Q: The target is an ArsR family DNA-binding transcriptional regulator from the Rhizobium/Agrobacterium group: MYSDETTEDDRLIYHADLLSQLSNPKRLEVCIYLSDHEEDVNSLAKKLGISQSALSQHLTRLYHSGIVKVRRQAQFRYYTCDHPGVLRILKTLSEVFDPDMDKSESKVTDSALHDKS

The starting design is an 88-residue minibinder: SLEAEVRAKEKELLGQAKNKKEKEFIRKLFKVFLDYIQAGGADEWAYYASVTKVVEAYTWVVNPELEQRAVAFYRRAYRKLTKAKYRQ

Predicted structure:
């Protein structure tokens, strides 16, 4: 049915774009949080320790790629991530490619990914 | 061409706008799209900063369905621009 080379190129471009959005640590953190919560920009920026402006730009990228959805209520925009493909990627990252898979040899518990952002 | 598609969609959405603020939103948003396309997709961060400013400035004065139609079109146009860049 779909043996067209153009169709396969379209899939690769779509997948590459999706992965490129997730490749930024802050956008990944945003997706992880929004996979389990709905949040407005101000509150989320405070939780993530970044400026509201920077978060808004990340959310705009994710929204335009179809990864997050937005709901408008009163003066706020509330974001959530319920994209089935992204949720499966996030789960795989935590279960299959978890750095703690080597945990039997780890001596550090509270600073394994010590990051100032 | 992608520019022709963008201009045609702008005209369509302007016809769906119900007031002056909605028309301003569409014109400003589509100018940002067109500028980015004409620059060959350079400086993605500046592009998203500009889109963000337009959306935030008009969030409470634009019908959400009109905004969604504009964004849905942008998503498709962005993929086409990305596809063209990928094949170079």
């Amino acid at each position: 049915m779909y043996s067209d080379e153009t169709t396969e190129d379209d899939r690769l471009i779509y997948h590459a774009d999706l992965l490129s959005q997730l490749s930024n640590p802050k956008r990944l953190e945003v997706c992880i949080y929004l996979s389990d919560h709905e949040e407005d920009v101000n509150s989320l920026a405070k939780k993530l320790g970044i400026s509201q402006s920077a978060l808004s730009q990340h959310l705009t990228r994710l929204y335009h790629s179809g990864i997050v959805k937005v709901r408008r209520q009163a003066q706020f925009r509330y974001y959530t991530c319920d994209h089935p493909g992204v949720l499966r990627i996030l789960k795989t990252l935590s279960e299959v490619f978890d750095p703690d898979m080597d945990k039997s040899e780890s001596k550090v518990t509270d600073s394994a990914l010590h990051d100032k952002s | 061409s992608l520019e022709a598609e963008v201009r045609a969609k702008e005209k369509e959405l302007l016809g769906q706008a119900k007031n002056k603020k909605e028309k301003e939103f569409i014109r400003k948003l589509f100018k940002v799209f067109l500028d980015y396309i004409q620059a060959g997709g350079a400086d993605e961060w500046a592009y998203y900063a500009s889109v963000t400013k337009v959306v935030e400035a008009y969030t409470w004065v634009v019908n959400p369905e009109l905004e969604q139609r504009a964004v849905a079109f942008y998503r498709r146009a962005y993929r086409k621009l990305t596809k063209a860049k990928y094949r170079q």

How does it sit?

A: All structures and outcomes here are computed, not measured. The binder's third helix lies along the target helix bearing Gln57, Arg61 and His64, and the following loop meets target Arg72 and Arg77. The fourth helix runs past target Tyr63 and His64 to Ile13, Asp10 and Asp9. Each candidate mutates the baseline, the best binder so far, and is compared with it.

Q: Binder Val51 touches target His64, Val71 touches target Tyr63 and His64, and Tyr78 grazes target Asp17. Is Val51→Tyr + Val71→Leu + Tyr78→Leu a weaker or stronger partner?

A: Weaker, the predictions suggest, with no reliable placement on the target. Larger side chains may crowd target His64, but no single mutation can be blamed.

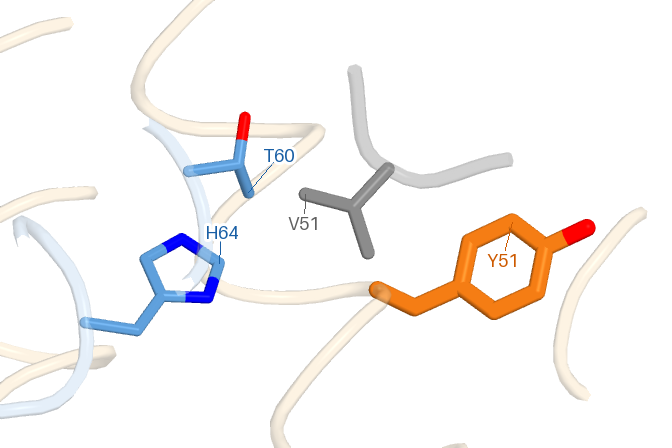
Val51→Tyr is overlaid on the baseline pose near target Thr60 and His64, with the old side chain gray, the new orange and target residues blue. These views use one predicted model apiece and draw its polar contacts as dashes; the discussion ignores those that don't recur across predictions.

Q: Binder Trp60 rests against target Ala74, Gln75 and Phe76, Glu67 pairs with target Arg72 and Arg77, and Tyr74 touches target His64. Does Trp60→Leu + Glu67→Trp + Tyr74→His improve or worsen binding?

A: Worsens it, as modelled. The pose is uncertain, so the loss of Glu67's salt bridges is only one possible cause.

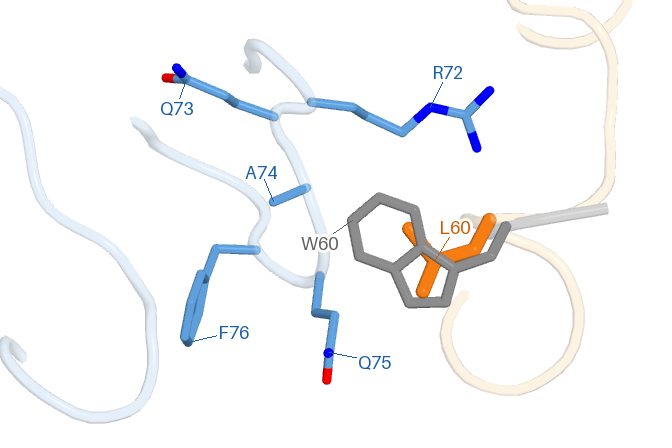
Trp60→Leu is overlaid on the baseline pose beside target Arg72 through Phe76.

Q: Binder Arg75 hydrogen-bonds to the backbone of target Tyr63 and His64. Would you expect Arg75→Val to destabilise the complex?

A: Yes, destabilisation is predicted, and no dependable pose emerges. Valine's short, nonpolar side chain cannot donate those bonds, which probably accounts for it.

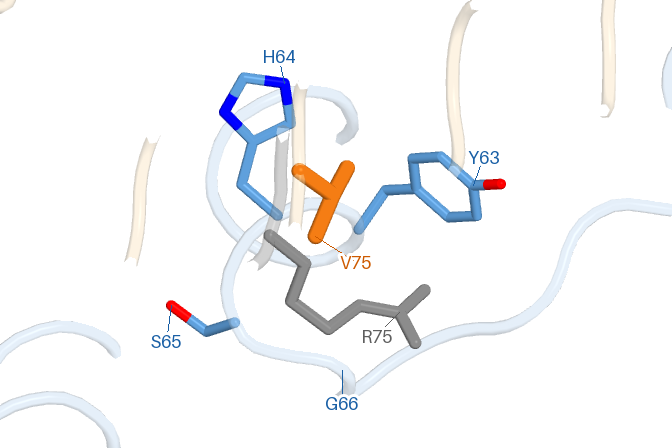
Arg75→Val is shown with target Tyr63 through Gly66.

Q: Binder Ala49 touches target Gln57, while Val71 and Arg75 meet target Tyr63 and His64. Is Ala49→Asn + Val71→Asp + Arg75→Thr a weaker or stronger partner?

A: Predicted weaker, with its placement unresolved. Losing Arg75 could suffice, and burying a charge at position 71 may add a cost.

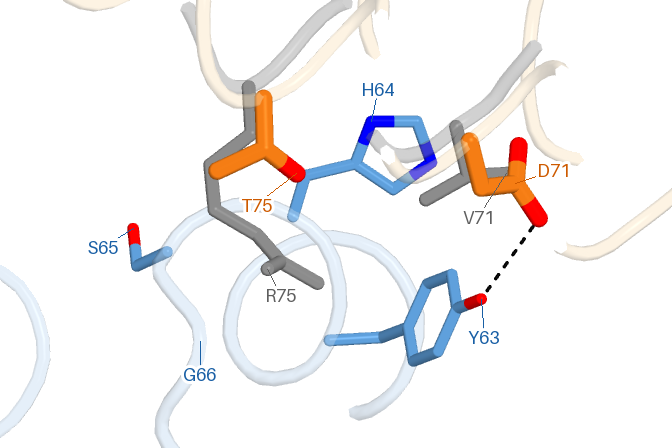
Arg75→Thr and Val71→Asp appear beside target Tyr63 through Gly66.

Q: Binder Trp45 hydrogen-bonds to target Gln57 and also lies against target His58 and Arg61. Can you tell me whether Trp45→Asp improves or worsens binding?

A: It improves predicted binding and becomes the baseline. Asp45 forms a salt bridge with target Arg61, as binder Glu44 does. That charge pairing seems to outweigh losing the ring's contacts and the bridge from binder Glu67 to target Arg72.

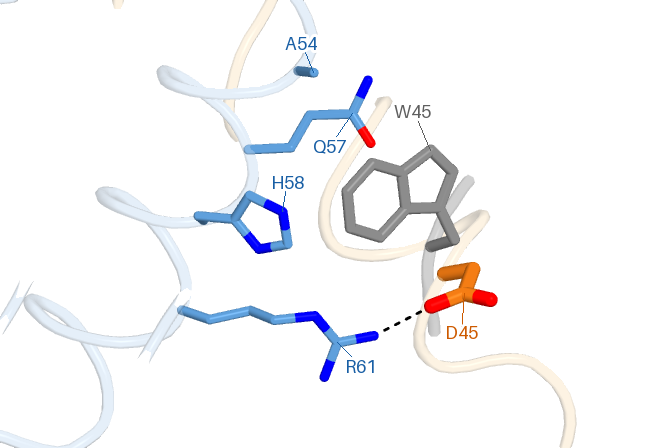
Trp45→Asp is shown with target Gln57, His58 and Arg61.

Q: Binder Val55 grazes target Arg77, Trp60 now touches target Arg72, Gln75 and Phe76, and Asn63 has no lasting contact. Would Val55→Leu + Trp60→Arg + Asn63→Asp destabilise the complex?

A: No, it is predicted to be greatly stabilised, and all three mutations carry forward. Leu55 meets target Tyr63 and makes a backbone hydrogen bond with target Arg77. Arg60 hydrogen-bonds to target Gln75, and Asp63 brushes target Arg72. Better nonpolar packing may contribute, but the effects cannot be separated.

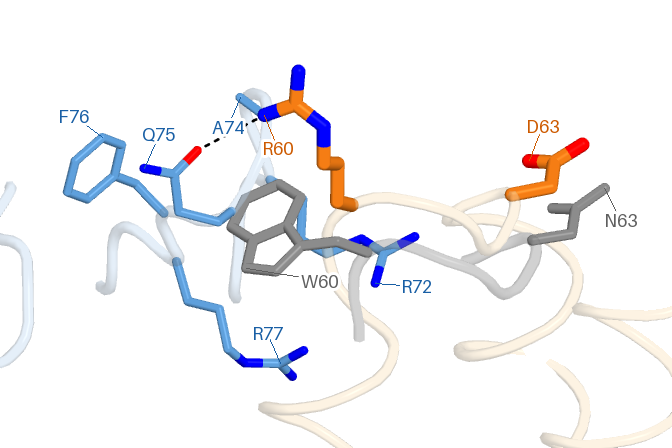
Trp60→Arg and Asn63→Asp appear near target Arg72, Gln75 and Arg77.

Q: Binder Tyr48 lies across target Thr60, Arg61 and His64. Is the Tyr48→Glu candidate a weaker or stronger partner?

A: Far weaker, by prediction, with no trustworthy pose. Even near an arginine, an acid apparently cannot replace the ring's broad surface.

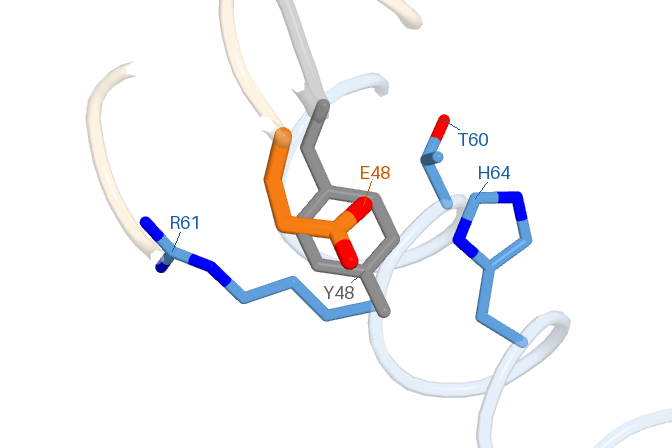
Tyr48→Glu is shown with target Thr60, Arg61 and His64.

Q: Binder Glu56 hydrogen-bonds to target Ser56. Does Glu56→Ala improve or worsen binding?

A: Worsens it, in the model. Alanine holds no contact, and binder Leu55 loses its backbone bond with target Arg77. Glutamate probably helps secure this end of the helix.

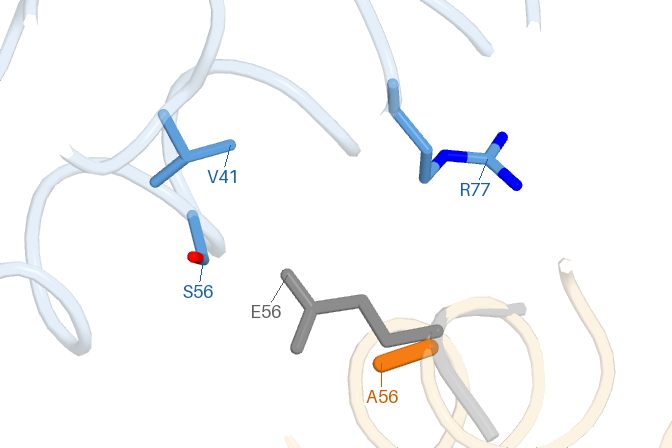
Glu56→Ala appears with target Val41, Ser56 and Arg77.

Q: Binder Tyr74 leans on target His64. Would you expect Tyr74→Leu to destabilise the complex?

A: No, the modelled complex is much more stable, and Leu74 joins the baseline. Leucine only skims that histidine, while binder Val51 and Thr52 settle against target Thr60. The smaller side chain may let the neighbouring helix seat better, though some other contacts are lost.

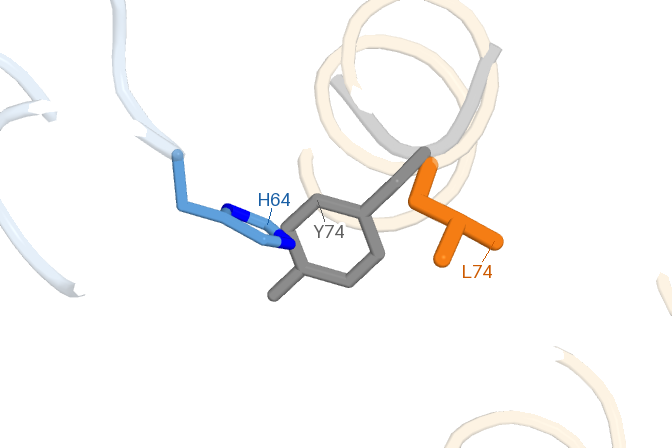
Tyr74→Leu is shown beside target His64.

Q: Binder Pro64 rests against target Arg72. Does Pro64→Ile make a weaker or stronger partner?

A: Apparently neither, by prediction, so proline stays. Isoleucine lightly touches target Val70 and Arg72. Binder Gln68 gains a bond to the target backbone while binder Thr59 loses packing, perhaps an even trade.

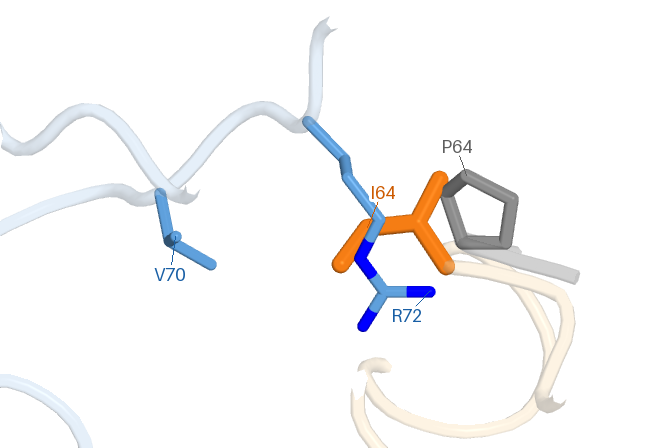
Pro64→Ile appears with target Val70 and Arg72.

Q: Binder Arg60 touches target Gln75. Does Arg60→Asp improve or worsen binding?

A: Neither; the computed effect looks neutral, and arginine stays. Aspartate touches the same glutamine, suggesting that charge matters little here.

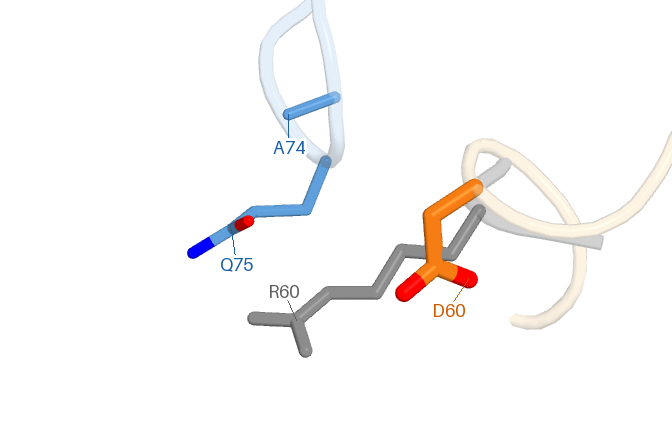
Arg60→Asp is shown with target Ala74 and Gln75.

Q: Binder Tyr47 now lies against target His64 and hydrogen-bonds to it. Would Tyr47→Glu destabilise the complex?

A: Yes, severe destabilisation is expected. Glutamate makes no persistent contact. Binder Tyr48 picks up a bond to the histidine, but that seemingly cannot make up for the missing ring.

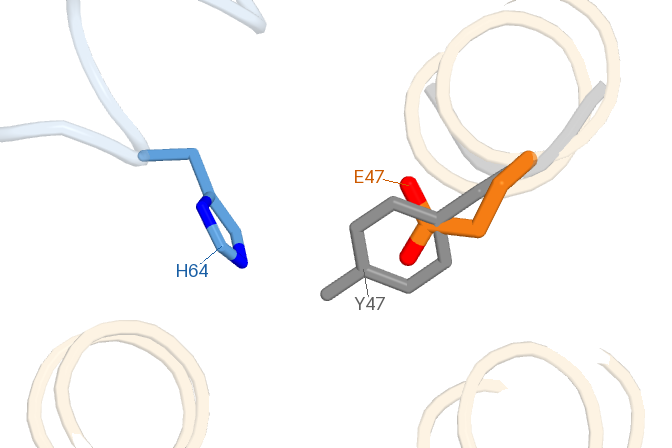
Tyr47→Glu appears beside target His64.

Q: Binder Tyr48 currently covers target Arg61 and His64. Is Tyr48→Gln a weaker or stronger partner?

A: Much weaker, as modelled. Glutamine keeps the arginine contact but loses the histidine. Since neutral glutamine and charged glutamate both fare badly, ring loss is the likelier cause.

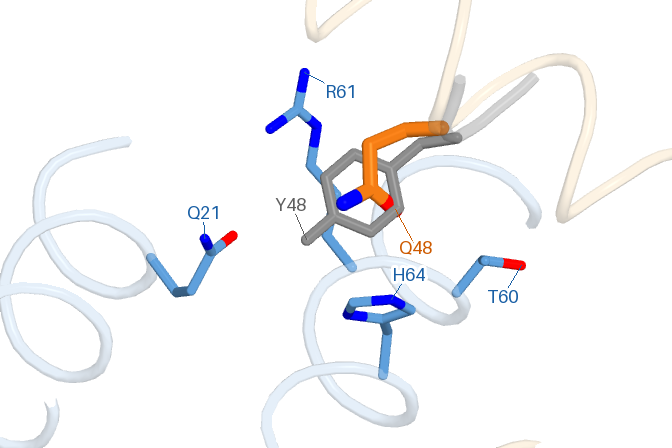
Tyr48→Gln is shown with target Gln21, Thr60, Arg61 and His64.

Q: Binder Asp63 just brushes target Arg72. Can you tell me whether Asp63→Trp improves or worsens binding?

A: Neither; predicted binding is about the same, and aspartate remains. Tryptophan finds no regular partner, so its bulk probably goes unused.

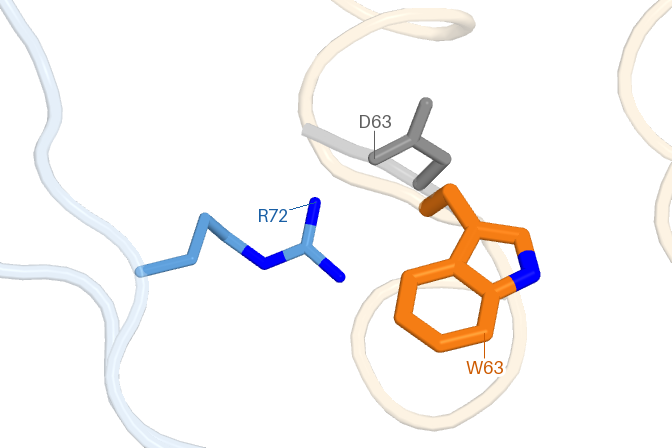
Asp63→Trp appears near target Arg72.

Q: Binder Glu67 now bridges to target Arg72 and Arg77 and hydrogen-bonds to target Tyr63. Would you expect Glu67→Lys to destabilise the complex?

A: Yes, the computed complex is less stable. Lysine still touches the tyrosine but loses those polar links, and the arginines probably repel it. A new bridge from binder Glu56 to target Arg77 apparently falls short of compensating.

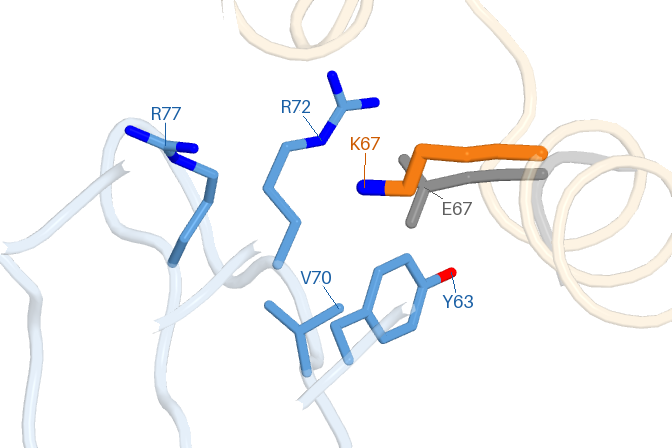
Glu67→Lys is shown with target Tyr63, Arg72 and Arg77.

Q: Binder Tyr48 covers target Arg61 and His64, Arg75 and Arg79 hydrogen-bond to the target backbone, and Arg79 also pairs with target Asp17. Is Tyr48→Thr + Arg75→Met + Arg79→Leu a weaker or stronger partner?

A: Far weaker, the predictions say. All three replacements touch the target, but the backbone bonds, the salt bridge and position 48's histidine contact disappear. That fits the single mutations at 48 and 75, leaving Arg79's share unknown.

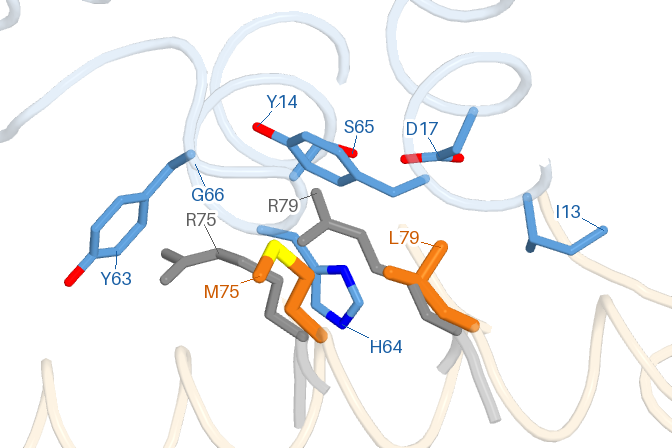
Arg75→Met and Arg79→Leu appear with target Ile13, Tyr14, Asp17 and Tyr63 through Gly66.

Q: Binder Leu55 sits against target Tyr63. Does Leu55→Asp improve or worsen binding?

A: Worsens it, by prediction. Aspartate leaves the tyrosine and hydrogen-bonds to target His64, which loses contact with binder Tyr47 and Tyr48. The new bond seems a poor exchange for that packing.

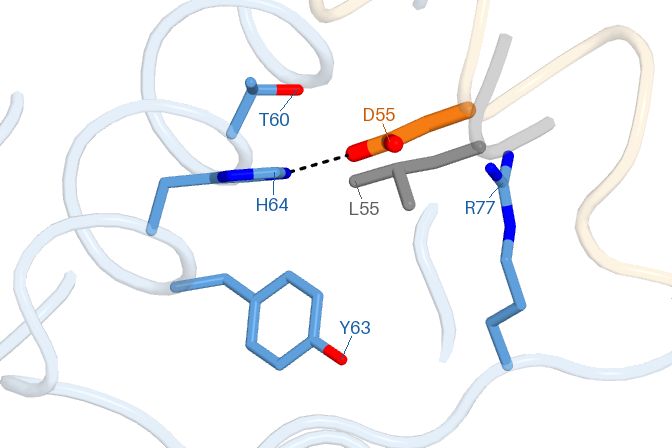
Leu55→Asp is shown with target Thr60, Tyr63, His64 and Arg77.

Q: Binder Glu56 bonds to target Ser56, Thr82 touches target Ile13, and Lys83 pairs with target Asp10. Would Glu56→His + Thr82→Glu + Lys83→Thr destabilise the complex?

A: No, predicted stability stays about the same, and the baseline is kept. His56 leans on target Arg77, Glu82 grazes target Ile13, and Thr83 hydrogen-bonds to target Asp10. New contacts may offset lost ones.

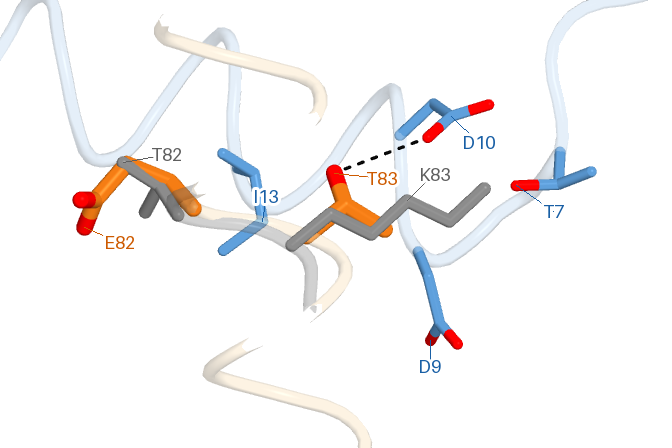
Lys83→Thr and Thr82→Glu appear with target Thr7, Asp9, Asp10 and Ile13.

Q: Which design comes out best overall?

A: The one carrying Trp45→Asp + Val55→Leu + Trp60→Arg + Asn63→Asp + Tyr74→Leu. It has a confidently modelled interface and is predicted to bind far better than the start: SLEAEVRAKEKELLGQAKNKKEKEFIRKLFKVFLDYIQAGGADEDAYYASVTKVLEAYTRVVDPELEQRAVAFLRRAYRKLTKAKYRQ

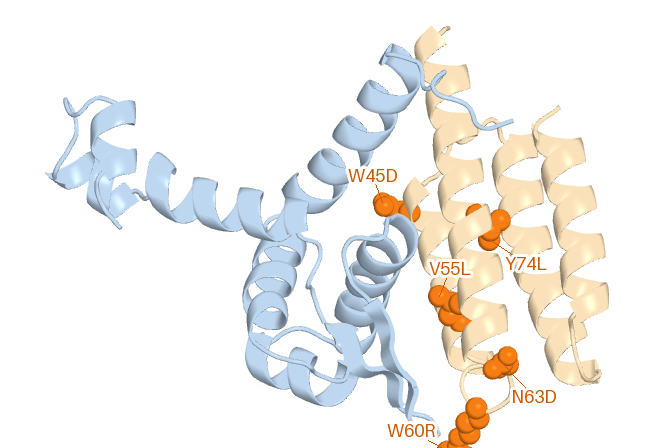
The whole final complex shows the target in pale blue, the binder in pale orange and side chains that differ from the start as orange spheres.

Q: What does this target want from a binder?

A: The predictions favor aromatic rings at binder positions 47 and 48 against target His64, with leucine preferred to tyrosine at nearby 74. Nonpolar Leu55 suits target Tyr63. Acids suit the target's arginines: binder Glu44 and Asp45 face Arg61, and binder Glu67 faces Arg72 and Arg77. Binder Arg75 supplies hydrogen bonds to the target backbone, and position 56 seems to need a side chain long enough to reach the target.

Binder positions 60, 63 and 64 tolerate the replacements tried, as do 82 and 83 within a combination. The predictions argue against trading either central tyrosine for a smaller polar residue, putting an acid at 55, reversing the charge at 67, or giving up the arginine at 75.